# Mutating a minibinder against a Nitrospirillum hemerythrin domain protein

Our target was a hemerythrin HHE cation binding domain-containing protein from Nitrospirillum, or possibly one domain of it.

Target sequence: MNITPYIKQHQEALDLVQKLQEKVQEAPPSVQEIVTILIELSGKLNFHLSMEDKFVYPKAVNSTNPELQSTARKMQTEMMEIAGAFTKYVGDWNSNSIQNNFEKFMSETALIATALKKRIDFEEANFYPLVRDHL

Starting binder: LEERYERILEKLRKKDERLYRVFREALSKFLEGGPDGRREAGKIFGSRLSDDQAEEIFQILSDDDEYELAEEFLELFIEYKKNQ

Backbone model:
Amino acid sequence: MNITPYIKQHQEALDLVQKLQEKVQEAPPSVQEIVTILIELSGKLNFHLSMEDKFVYPKAVNSTNPELQSTARKMQTEMMEIAGAFTKYVGDWNSNSIQNNFEKFMSETALIATALKKRIDFEEANFYPLVRDHL
Amino acid sequence: LEERYERILEKLRKKDERLYRVFREALSKFLEGGPDGRREAGKIFGSRLSDDQAEEIFQILSDDDEYELAEEFLELFIEYKKNQ
């Protein structure tokens, strides 16, 4: 399977996460720029996850390769957790709530950024090579 | 079709003439709007393309910064497939 477009989507998401982390550290921070980045990140990440869910995971869980199948099942479970955490994060944080509780927003942003980076790193190191070689 | 879409349609045509024709027809129905336009667009896309062909179009759209359009058509494609 061609995994190059999926890796590109990962890089786009990571670039937005980096921009978000930089904007949160500015003095003073621009809440408008932060919200713009959150909306773009949410859209790109949701599209990426939908593409994986439709075109990658069904083939991987039905594969005859035991390592690919087992890895795909585990990652689906972990994806539900990360997607749920990201959905809650985006739902909690808007212009008003970011302004009203900025330190909590900074803390939760660091946690979600770490979780997304760890997921992406694992996928590219352990899952995508199996998808490329066996699908 | 709107001028906004001409660039992505030409990019698709250069890669695959059949994918271009199917997507152009589906896009035309999508742009008519309403529930009937959306349903017909999903039907054209889902019934005339394999999963691999549909995936290729979505990836081309997303690569050219038309990810919102790609997301709309992905949802229509999924909805059509659920009802088959």
């Amino acid at each position: 399977m061609n995994i190059t477009p999926y890796i590109k989507q990962h890089q786009e998401a990571l670039d937005l996460v980096q921009k978000l982390q930089e904007k949160v550290q500015e003095a003073p921070p621009s809440v408008q720029e932060i919200v713009t980045i959150l909306i773009e990140l949410s859209g790109k990440l949701n599209f990426h996850l939908s593409m994986e869910d439709k075109f990658v995971y069904p083939k991987a869980v039905n594969s005859t390769n035991p390592e690919l199948q087992s890895t795909a099942r585990k990652m689906q479970t972990e994806m539900m957790e990360i997607a749920g955490a990201f959905t809650k994060y985006v739902g909690d944080w808007n212009s008003n709530s970011i302004q009203n509780n900025f330190e909590k927003f900074m803390s939760e942003t660091a946690l979600i950024a770490t979780a997304l980076k760890k997921r992406i790193d694992f996928e590219e190191a352990n899952f995508y090579p199996l998808v490329r070689d066996h699908l | 079709l709107e001028e906004r879409y001409e660039r992505i349609l030409e990019k698709l045509r250069k890669k695959d003439e059949r994918l271009y024709r199917v997507f152009r027809e589906a896009l035309s129905k999508f742009l008519e709007g309403g529930p009937d336009g959306r349903r017909e667009a999903g039907k054209i896309f889902g019934s005339r393309l394999s999963d691999d062909q549909a995936e290729e179009i979505f990836q081309i759209l997303s690569d050219d910064d038309e990810y919102e359009l790609a997301e709309e058509f992905l949802e229509l494609f999924i909805e059509y497939k659920k009802n088959q």

Every structure and every change in binding you will meet here was predicted by computer, not measured at the bench.

## Step 1: F77W

We began in the binder's fifth helix, where Phe77, resting against the target's Lys54 and Phe55, became tryptophan. Predicted binding was stronger, and this design became the running best. Trp77 kept both partners, and its broader ring probably covered more of the lysine's hydrocarbon stem and the neighbouring phenylalanine.

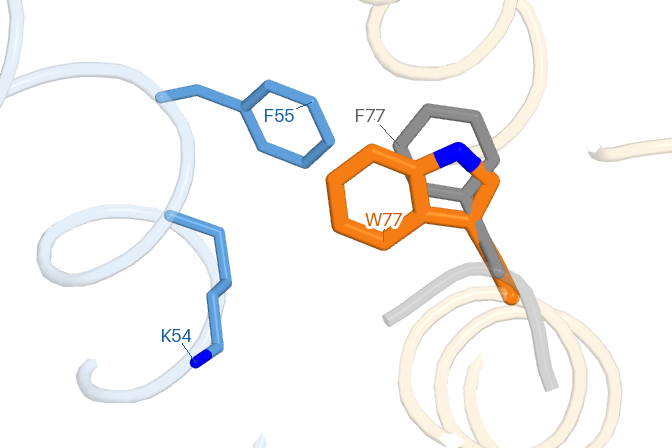
F77W beside the target's Lys54 and Phe55, with the old side chain gray, the new one orange and target residues blue. Only one of the repeated predictions is pictured each time, with dashes for its possible hydrogen bonds; some don't hold up in repeat predictions, and the text doesn't count them.

## Step 2: D64E

Next, Asp64, in the binder's fourth helix and without a lasting target contact, was lengthened to glutamate. The modelled interface deteriorated sharply, so we kept aspartate.

Glu64 found no partner either. Elsewhere, the binder's Asp52 lost its salt bridge to target Lys59 and its Leu74 left target Phe47, although other contacts formed. The damage was presumably indirect, perhaps through the shape of the helix end.

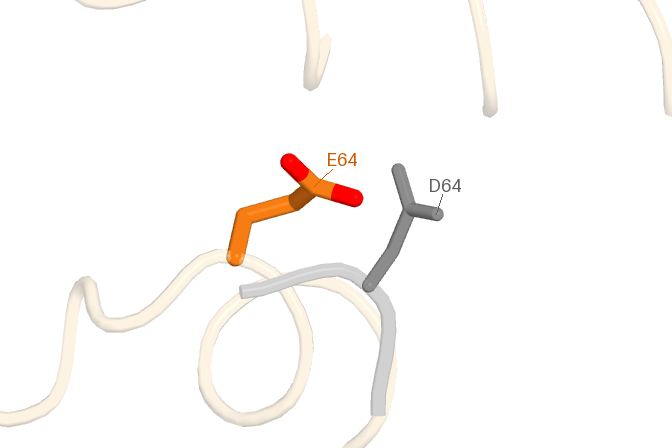
D64E, with no target residue near enough to draw.

## Step 3: E75L

Glu75, on binder helix 5, also had no regular partner on the target. With leucine there, predicted affinity was lower, and the mutation was dropped. Leu75 stayed clear of the target too, so the contacts offered no explanation.

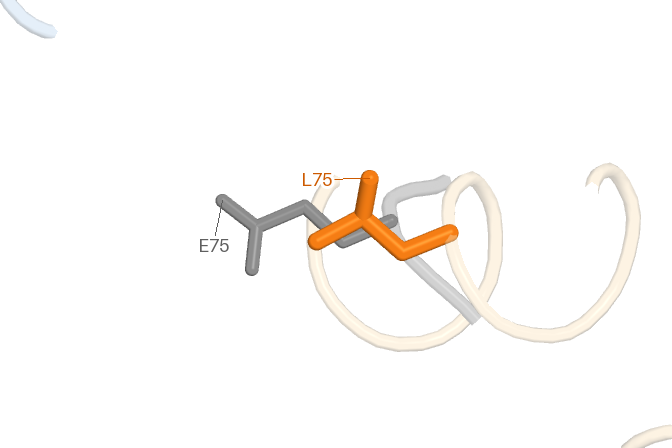
E75L, with no target residue within drawing range.

## Step 4: A70V

What about a little more bulk at binder Ala70, which lay against the target's Phe47 from helix 5? Valine was predicted to be very damaging, and alanine stayed. Val70 still touched Phe47, but its branched side chain may have crowded a snug spot, and valine also suits helices less well.

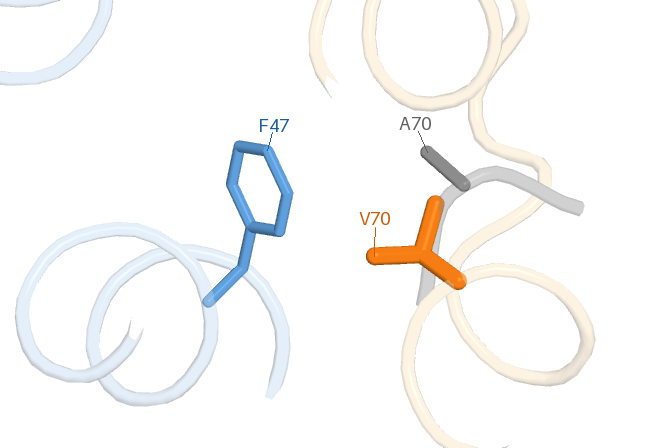
A70V next to the target's Phe47.

## Step 5: S62A

Binder Ser62 met that same Phe47 from helix 4, and here it became alanine. The modelled interface improved, giving us a new running best with F77W+S62A.

Ala62 kept the contact, and the binder's Asp65 gained a salt bridge to target Lys44. A methyl group likely suited the aromatic surface better than a hydroxyl, which is costly to bury, and alanine may have steadied the helix as well.

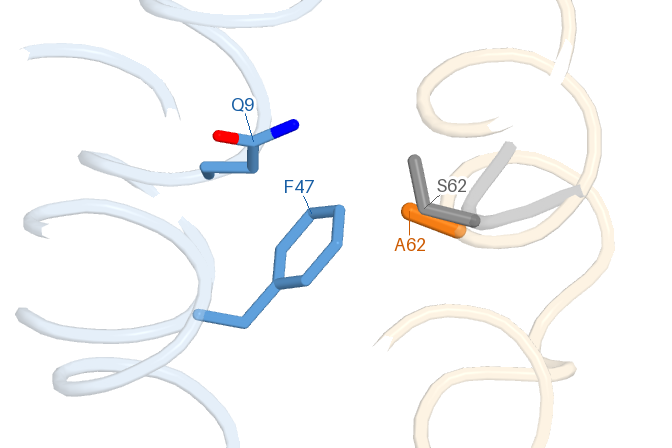
S62A with the target's Gln9 and Phe47.

## Step 6: F73V

Phe73, a helix 5 residue of the binder that did not consistently reach the target, was cut down to valine. The mutation was predicted to be tolerated, but without a gain it was not kept. Val73 also stayed off the target, which apparently had little need of this ring.

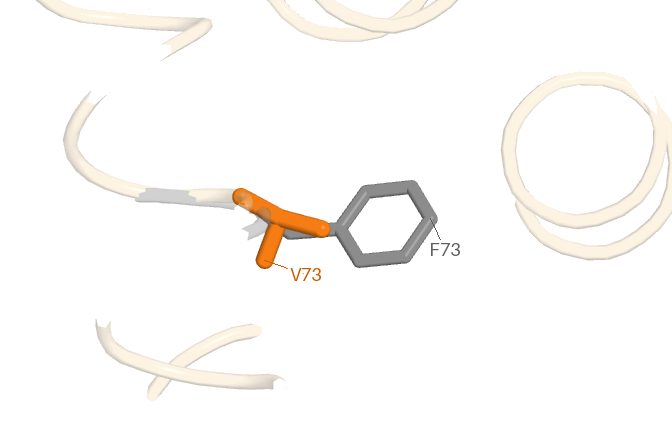
F73V, with no target residue close enough to show.

## Step 7: Q59A

Now consider Gln59 on binder helix 4. It leaned on the target's Pro5 and Met51 and hydrogen-bonded to its Tyr6 and Gln9. When it was shortened to alanine, predicted binding was weaker, so glutamine remained.

Ala59 reached only Pro5. The likely trouble was that a methyl group has neither the length to reach Met51 nor an amide for hydrogen bonding.

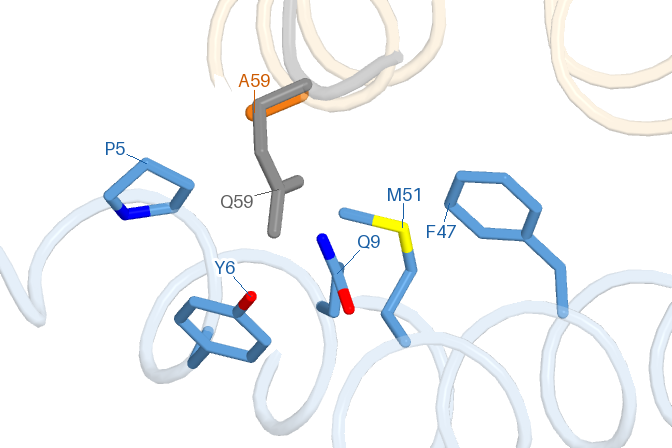
Q59A among the target's Pro5, Tyr6, Gln9, Phe47 and Met51.

## Step 8: A70Y

We returned to binder Ala70, against target Phe47, this time with tyrosine. The predicted effect was strongly negative, and the running best stood.

Notice that Tyr70 added contacts, touching the target's Met51 as well as Phe47 and hydrogen-bonding to its Ser50. But the binder's Phe58 came off Phe47, and its Glu55 and Gln59 each lost a polar link. Together with valine, this suggested there was room for only a very small residue.

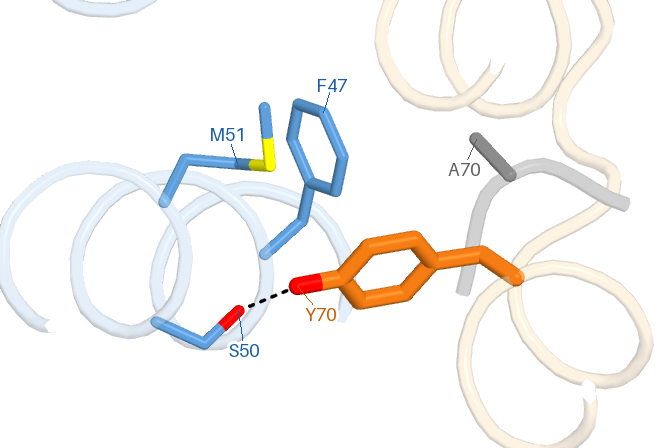
A70Y with the target's Phe47, Ser50 and Met51.

## Step 9: Q59Y

Tyrosine then replaced binder Gln59, the partner of target Pro5, Tyr6, Gln9 and Met51. Predicted affinity was much lower, and we set it aside. For all its size, Tyr59 held on to Pro5 alone. Its rigid ring probably could not settle where the flexible glutamine had placed its amide.

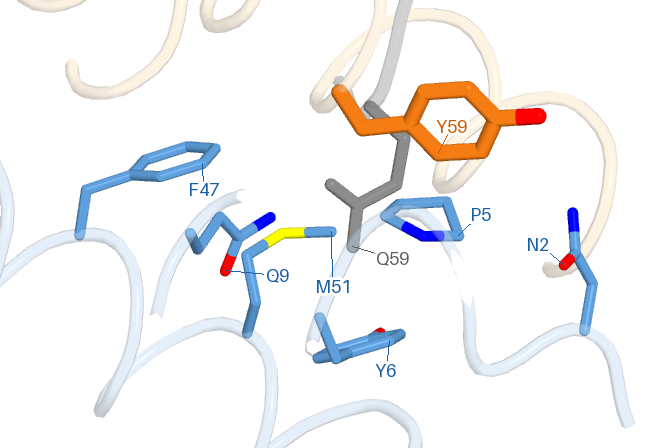
Q59Y near the target's Asn2, Pro5, Tyr6, Gln9, Phe47 and Met51.

## Step 10: F58Y

Phe58, on binder helix 4, nestled among the target's Phe47, Met51 and Phe55. Changing it to tyrosine added just one hydroxyl. Predicted binding was far weaker, and phenylalanine was retained.

The variant could not be placed reliably on the target, leaving no new contacts to inspect. A plausible reading was that this hydrophobic patch had no space or partner for a polar tip.

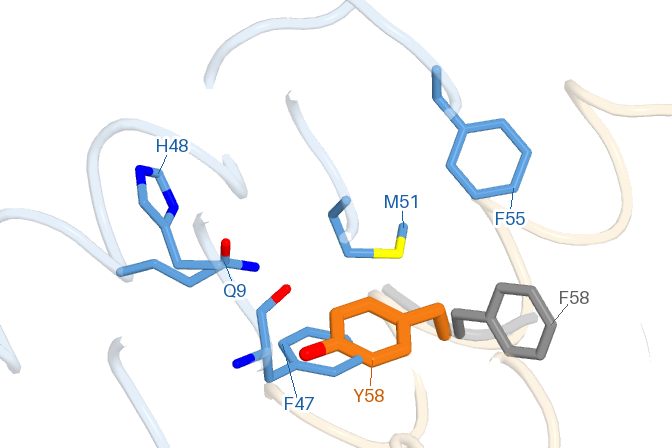
F58Y, laid onto the earlier design's pose, with the target's Gln9, Phe47, His48, Met51 and Phe55.

## Step 11: E55W

One turn back along that helix, binder Glu55 did several jobs. It hydrogen-bonded to target Tyr6, formed a salt bridge with target Lys59 and lay across the target's Met51 and Phe55. Swapping in tryptophan was predicted to be highly damaging, so glutamate stayed.

Again, no dependable arrangement of the two proteins emerged. Losing the carboxylate while adding a bulky ring probably spoiled both the polar pairing and the fit.

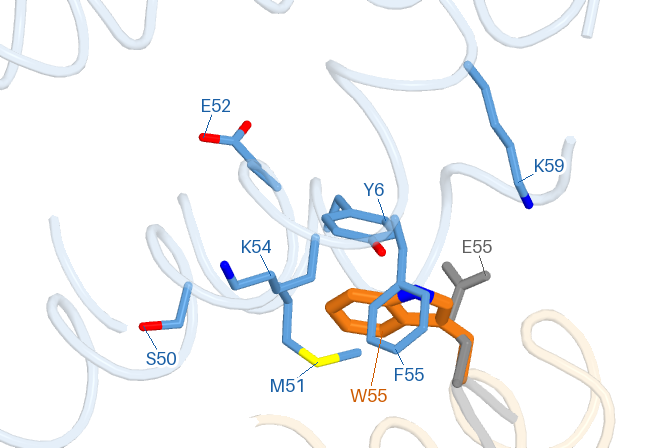
E55W, superimposed on the earlier design's pose, with the target's Tyr6, Ser50, Met51, Glu52, Lys54, Phe55 and Lys59.

## Step 12: E55Y

How would tyrosine fare in place of binder Glu55, amid the target's Tyr6, Met51, Phe55 and Lys59? The modelled interface deteriorated severely, and this mutation was discarded too.

The binder moved on the target, bringing Tyr55 against target Asn46. The binder's Phe58 left Met51 and Phe55, and its Asp52 parted from Lys59. Both aromatic replacements thus suggested that glutamate helped hold the binder in register.

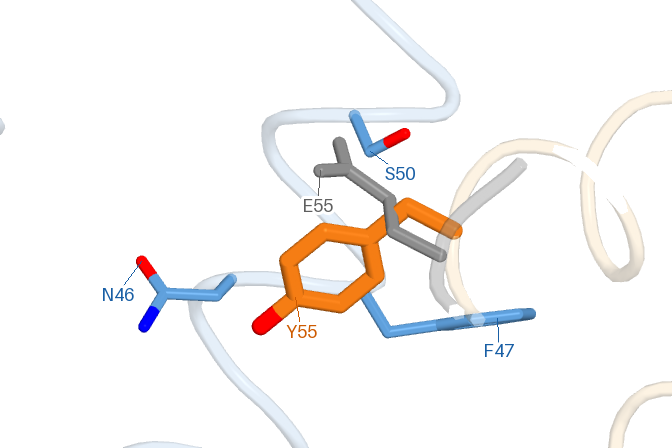
E55Y, with the old binder laid onto the new pose, beside the target's Asn46, Phe47 and Ser50.

## Step 13: Y67F

On helix 5, binder Tyr67 hydrogen-bonded to the target's Glu12 and rested on its Lys44 and Phe47. Phenylalanine removed the hydroxyl. Predicted affinity was essentially unchanged, and the running best kept its tyrosine.

Phe67 lay against target Gly43, Lys44 and Phe47, without the hydrogen bond. A few links elsewhere disappeared too, including the salt bridge from binder Asp65. The ring, it seemed, mattered more than the hydroxyl.

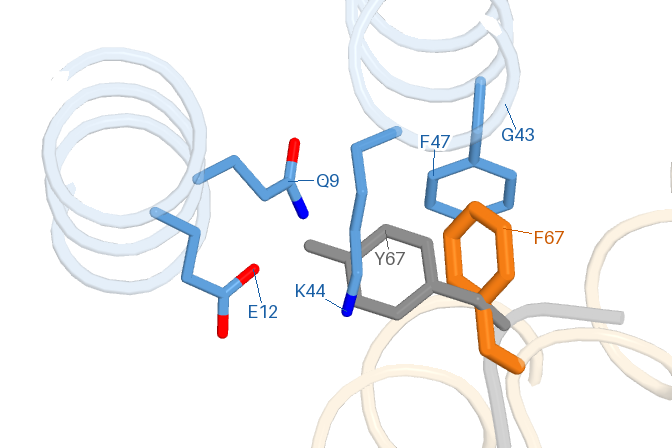
Y67F with the target's Gln9, Glu12, Gly43, Lys44 and Phe47.

## Step 14: A62I

Binder Ala62, sitting against target Phe47, was next enlarged to isoleucine. Predicted binding was much weaker, so we stayed with alanine.

Ile62 still touched Phe47 and made a backbone hydrogen bond with target Lys8. However, the binder's Gln59 lost both hydrogen bonds, its Phe58 left Phe47, and its Asp65 ended up near the like-charged target Glu12. The extra bulk probably pushed helix 4 out of place.

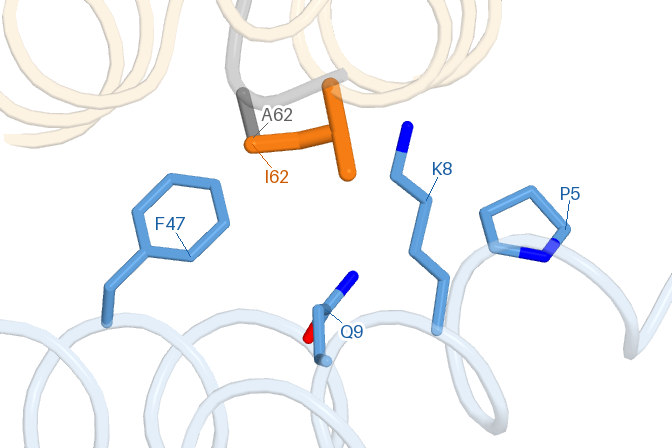
A62I beside the target's Pro5, Lys8, Gln9 and Phe47.

## Step 15: Q59F

Back at binder Gln59, with its hydrogen bonds to target Tyr6 and Gln9 and its contacts with Pro5 and Met51, the replacement was phenylalanine. The predicted effect was negative, and glutamine kept its place.

Phe59 touched all four target residues but could hydrogen-bond to none, and binder Glu55 lost its salt bridge. Since alanine, tyrosine and phenylalanine all fell short, this site appeared to reward a flexible polar side chain over contact alone.

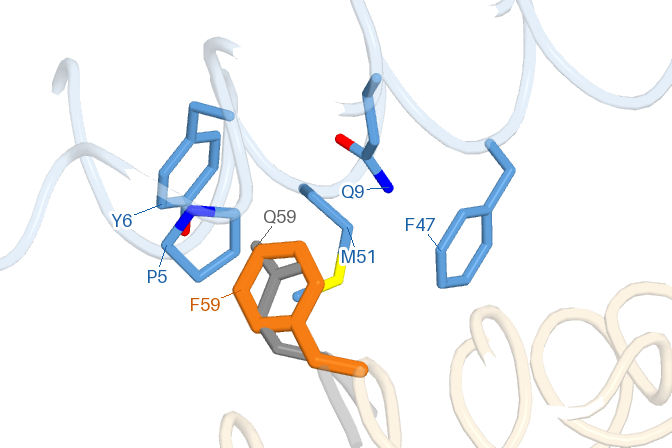
Q59F among the target's Pro5, Tyr6, Gln9, Phe47 and Met51.

## Step 16: A62P

Proline then took the place of binder Ala62, the neighbour of target Phe47. Predicted affinity was far lower, and the mutation was rejected. Pro62 kept that contact, but binder Phe58 lost its own with Phe47. Proline lacks the backbone hydrogen that a helix uses for bonding, so it likely distorted helix 4.

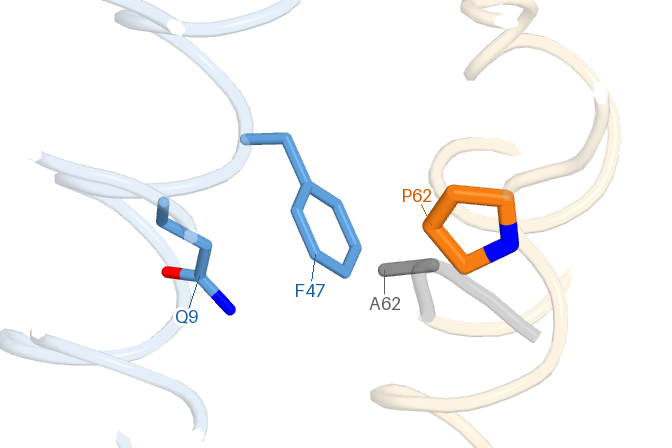
A62P with the target's Gln9 and Phe47.

## Step 17: Y67E

Binder Tyr67, hydrogen-bonded to target Glu12 and lying on Lys44 and Phe47, now became glutamate. The modelled interface deteriorated, leaving the running best as it was.

Glu67 still touched Phe47 and even formed a salt bridge with Lys44, but it put a negative charge near Glu12. Binder Leu74 also came away from the target's Phe47 and Met51. Repulsion and the missing ring probably outweighed the new charge pair.

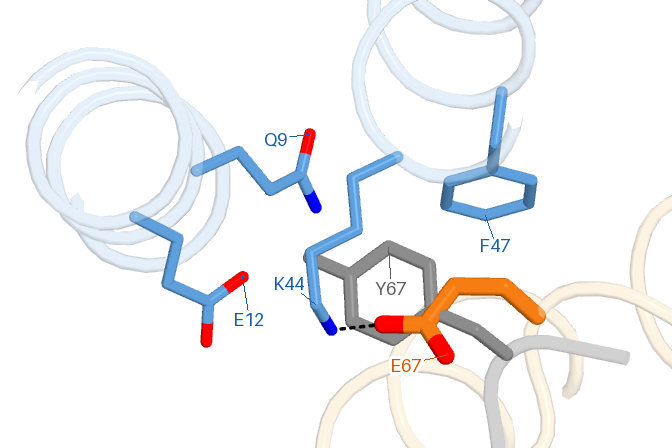
Y67E beside the target's Gln9, Glu12, Lys44 and Phe47.

## Step 18: E71S

Glu71, on binder helix 5, pressed against the target's Gly43 and Phe47, and was shortened to serine. This was predicted to be advantageous, and it joined the running best.

Ser71 only grazed those two residues. How could less contact help? Perhaps the long, charged glutamate had been awkward against this uncharged surface, and serine relieved the crowding or the cost of burying a charge.

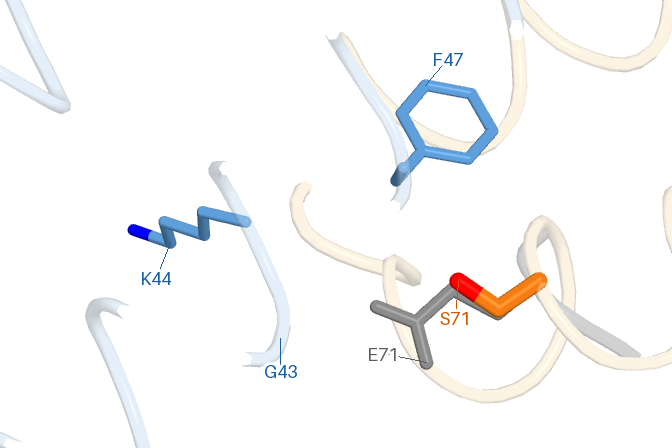
E71S with the target's Gly43, Lys44 and Phe47.

## Step 19: K29A

Over on binder helix 2, Lys29 had no persistent contact with the target and was changed to alanine. The predicted effect was neutral, and the mutation was not carried forward. Ala29 made no such contact either, consistent with a position outside the interface.

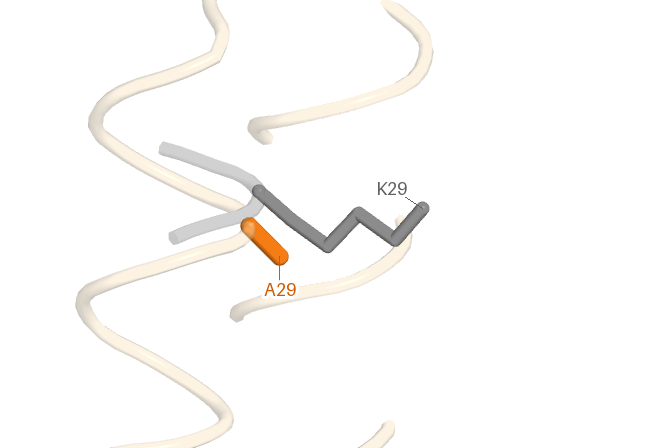
K29A, with no target residue nearby to draw.

## F77W+S62A+E71S

The best design overall carried F77W+S62A+E71S, and its predicted binding was far stronger than that of the starting binder.

Final binder: LEERYERILEKLRKKDERLYRVFREALSKFLEGGPDGRREAGKIFGSRLSDDQAEEIFQILADDDEYELASEFLELWIEYKKNQ

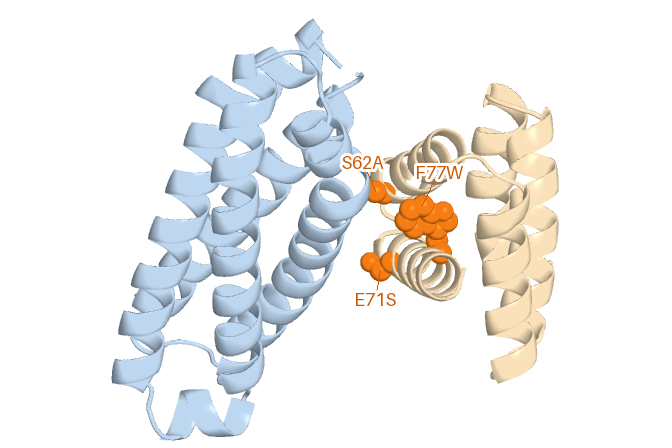
The whole final complex, with the target pale blue, the binder pale orange and the side chains that differ from the start as orange spheres.

## What this target wants from a binder

So what should you take away? The predictions favored a binder whose fourth and fifth helices covered the target's hydrophobic strip of Phe47, Met51 and Phe55. Binder position 58 called for phenylalanine, without a hydroxyl. The binder's Leu74 shared that strip, and its Ile78 met target Lys54, though neither was varied. Tryptophan was preferred at binder 77, over Lys54 and Phe55, while either tyrosine or phenylalanine served at 67.

Around target Phe47, the predictions favored small side chains on the binder: alanine at 62 and 70, and serine at 71. Along the rim they favored polar ones, with binder Glu55 reaching target Tyr6 and Lys59, and binder Gln59 reaching target Tyr6 and Gln9. The binder's Asp52, Asp63 and Asp65 paired with the target's Lys59, Lys8 and Lys44, respectively, though they were not tested individually.

On the binder, the predictions argued against bulk at 62 or 70, proline at 62, aromatic rings at 55 or 59, and an acid at 67 near target Glu12. They also favored leaving its Asp64 and Glu75 alone, even though neither held the target directly. Above all, they favored side chains that fitted their surroundings over those that merely added contacts.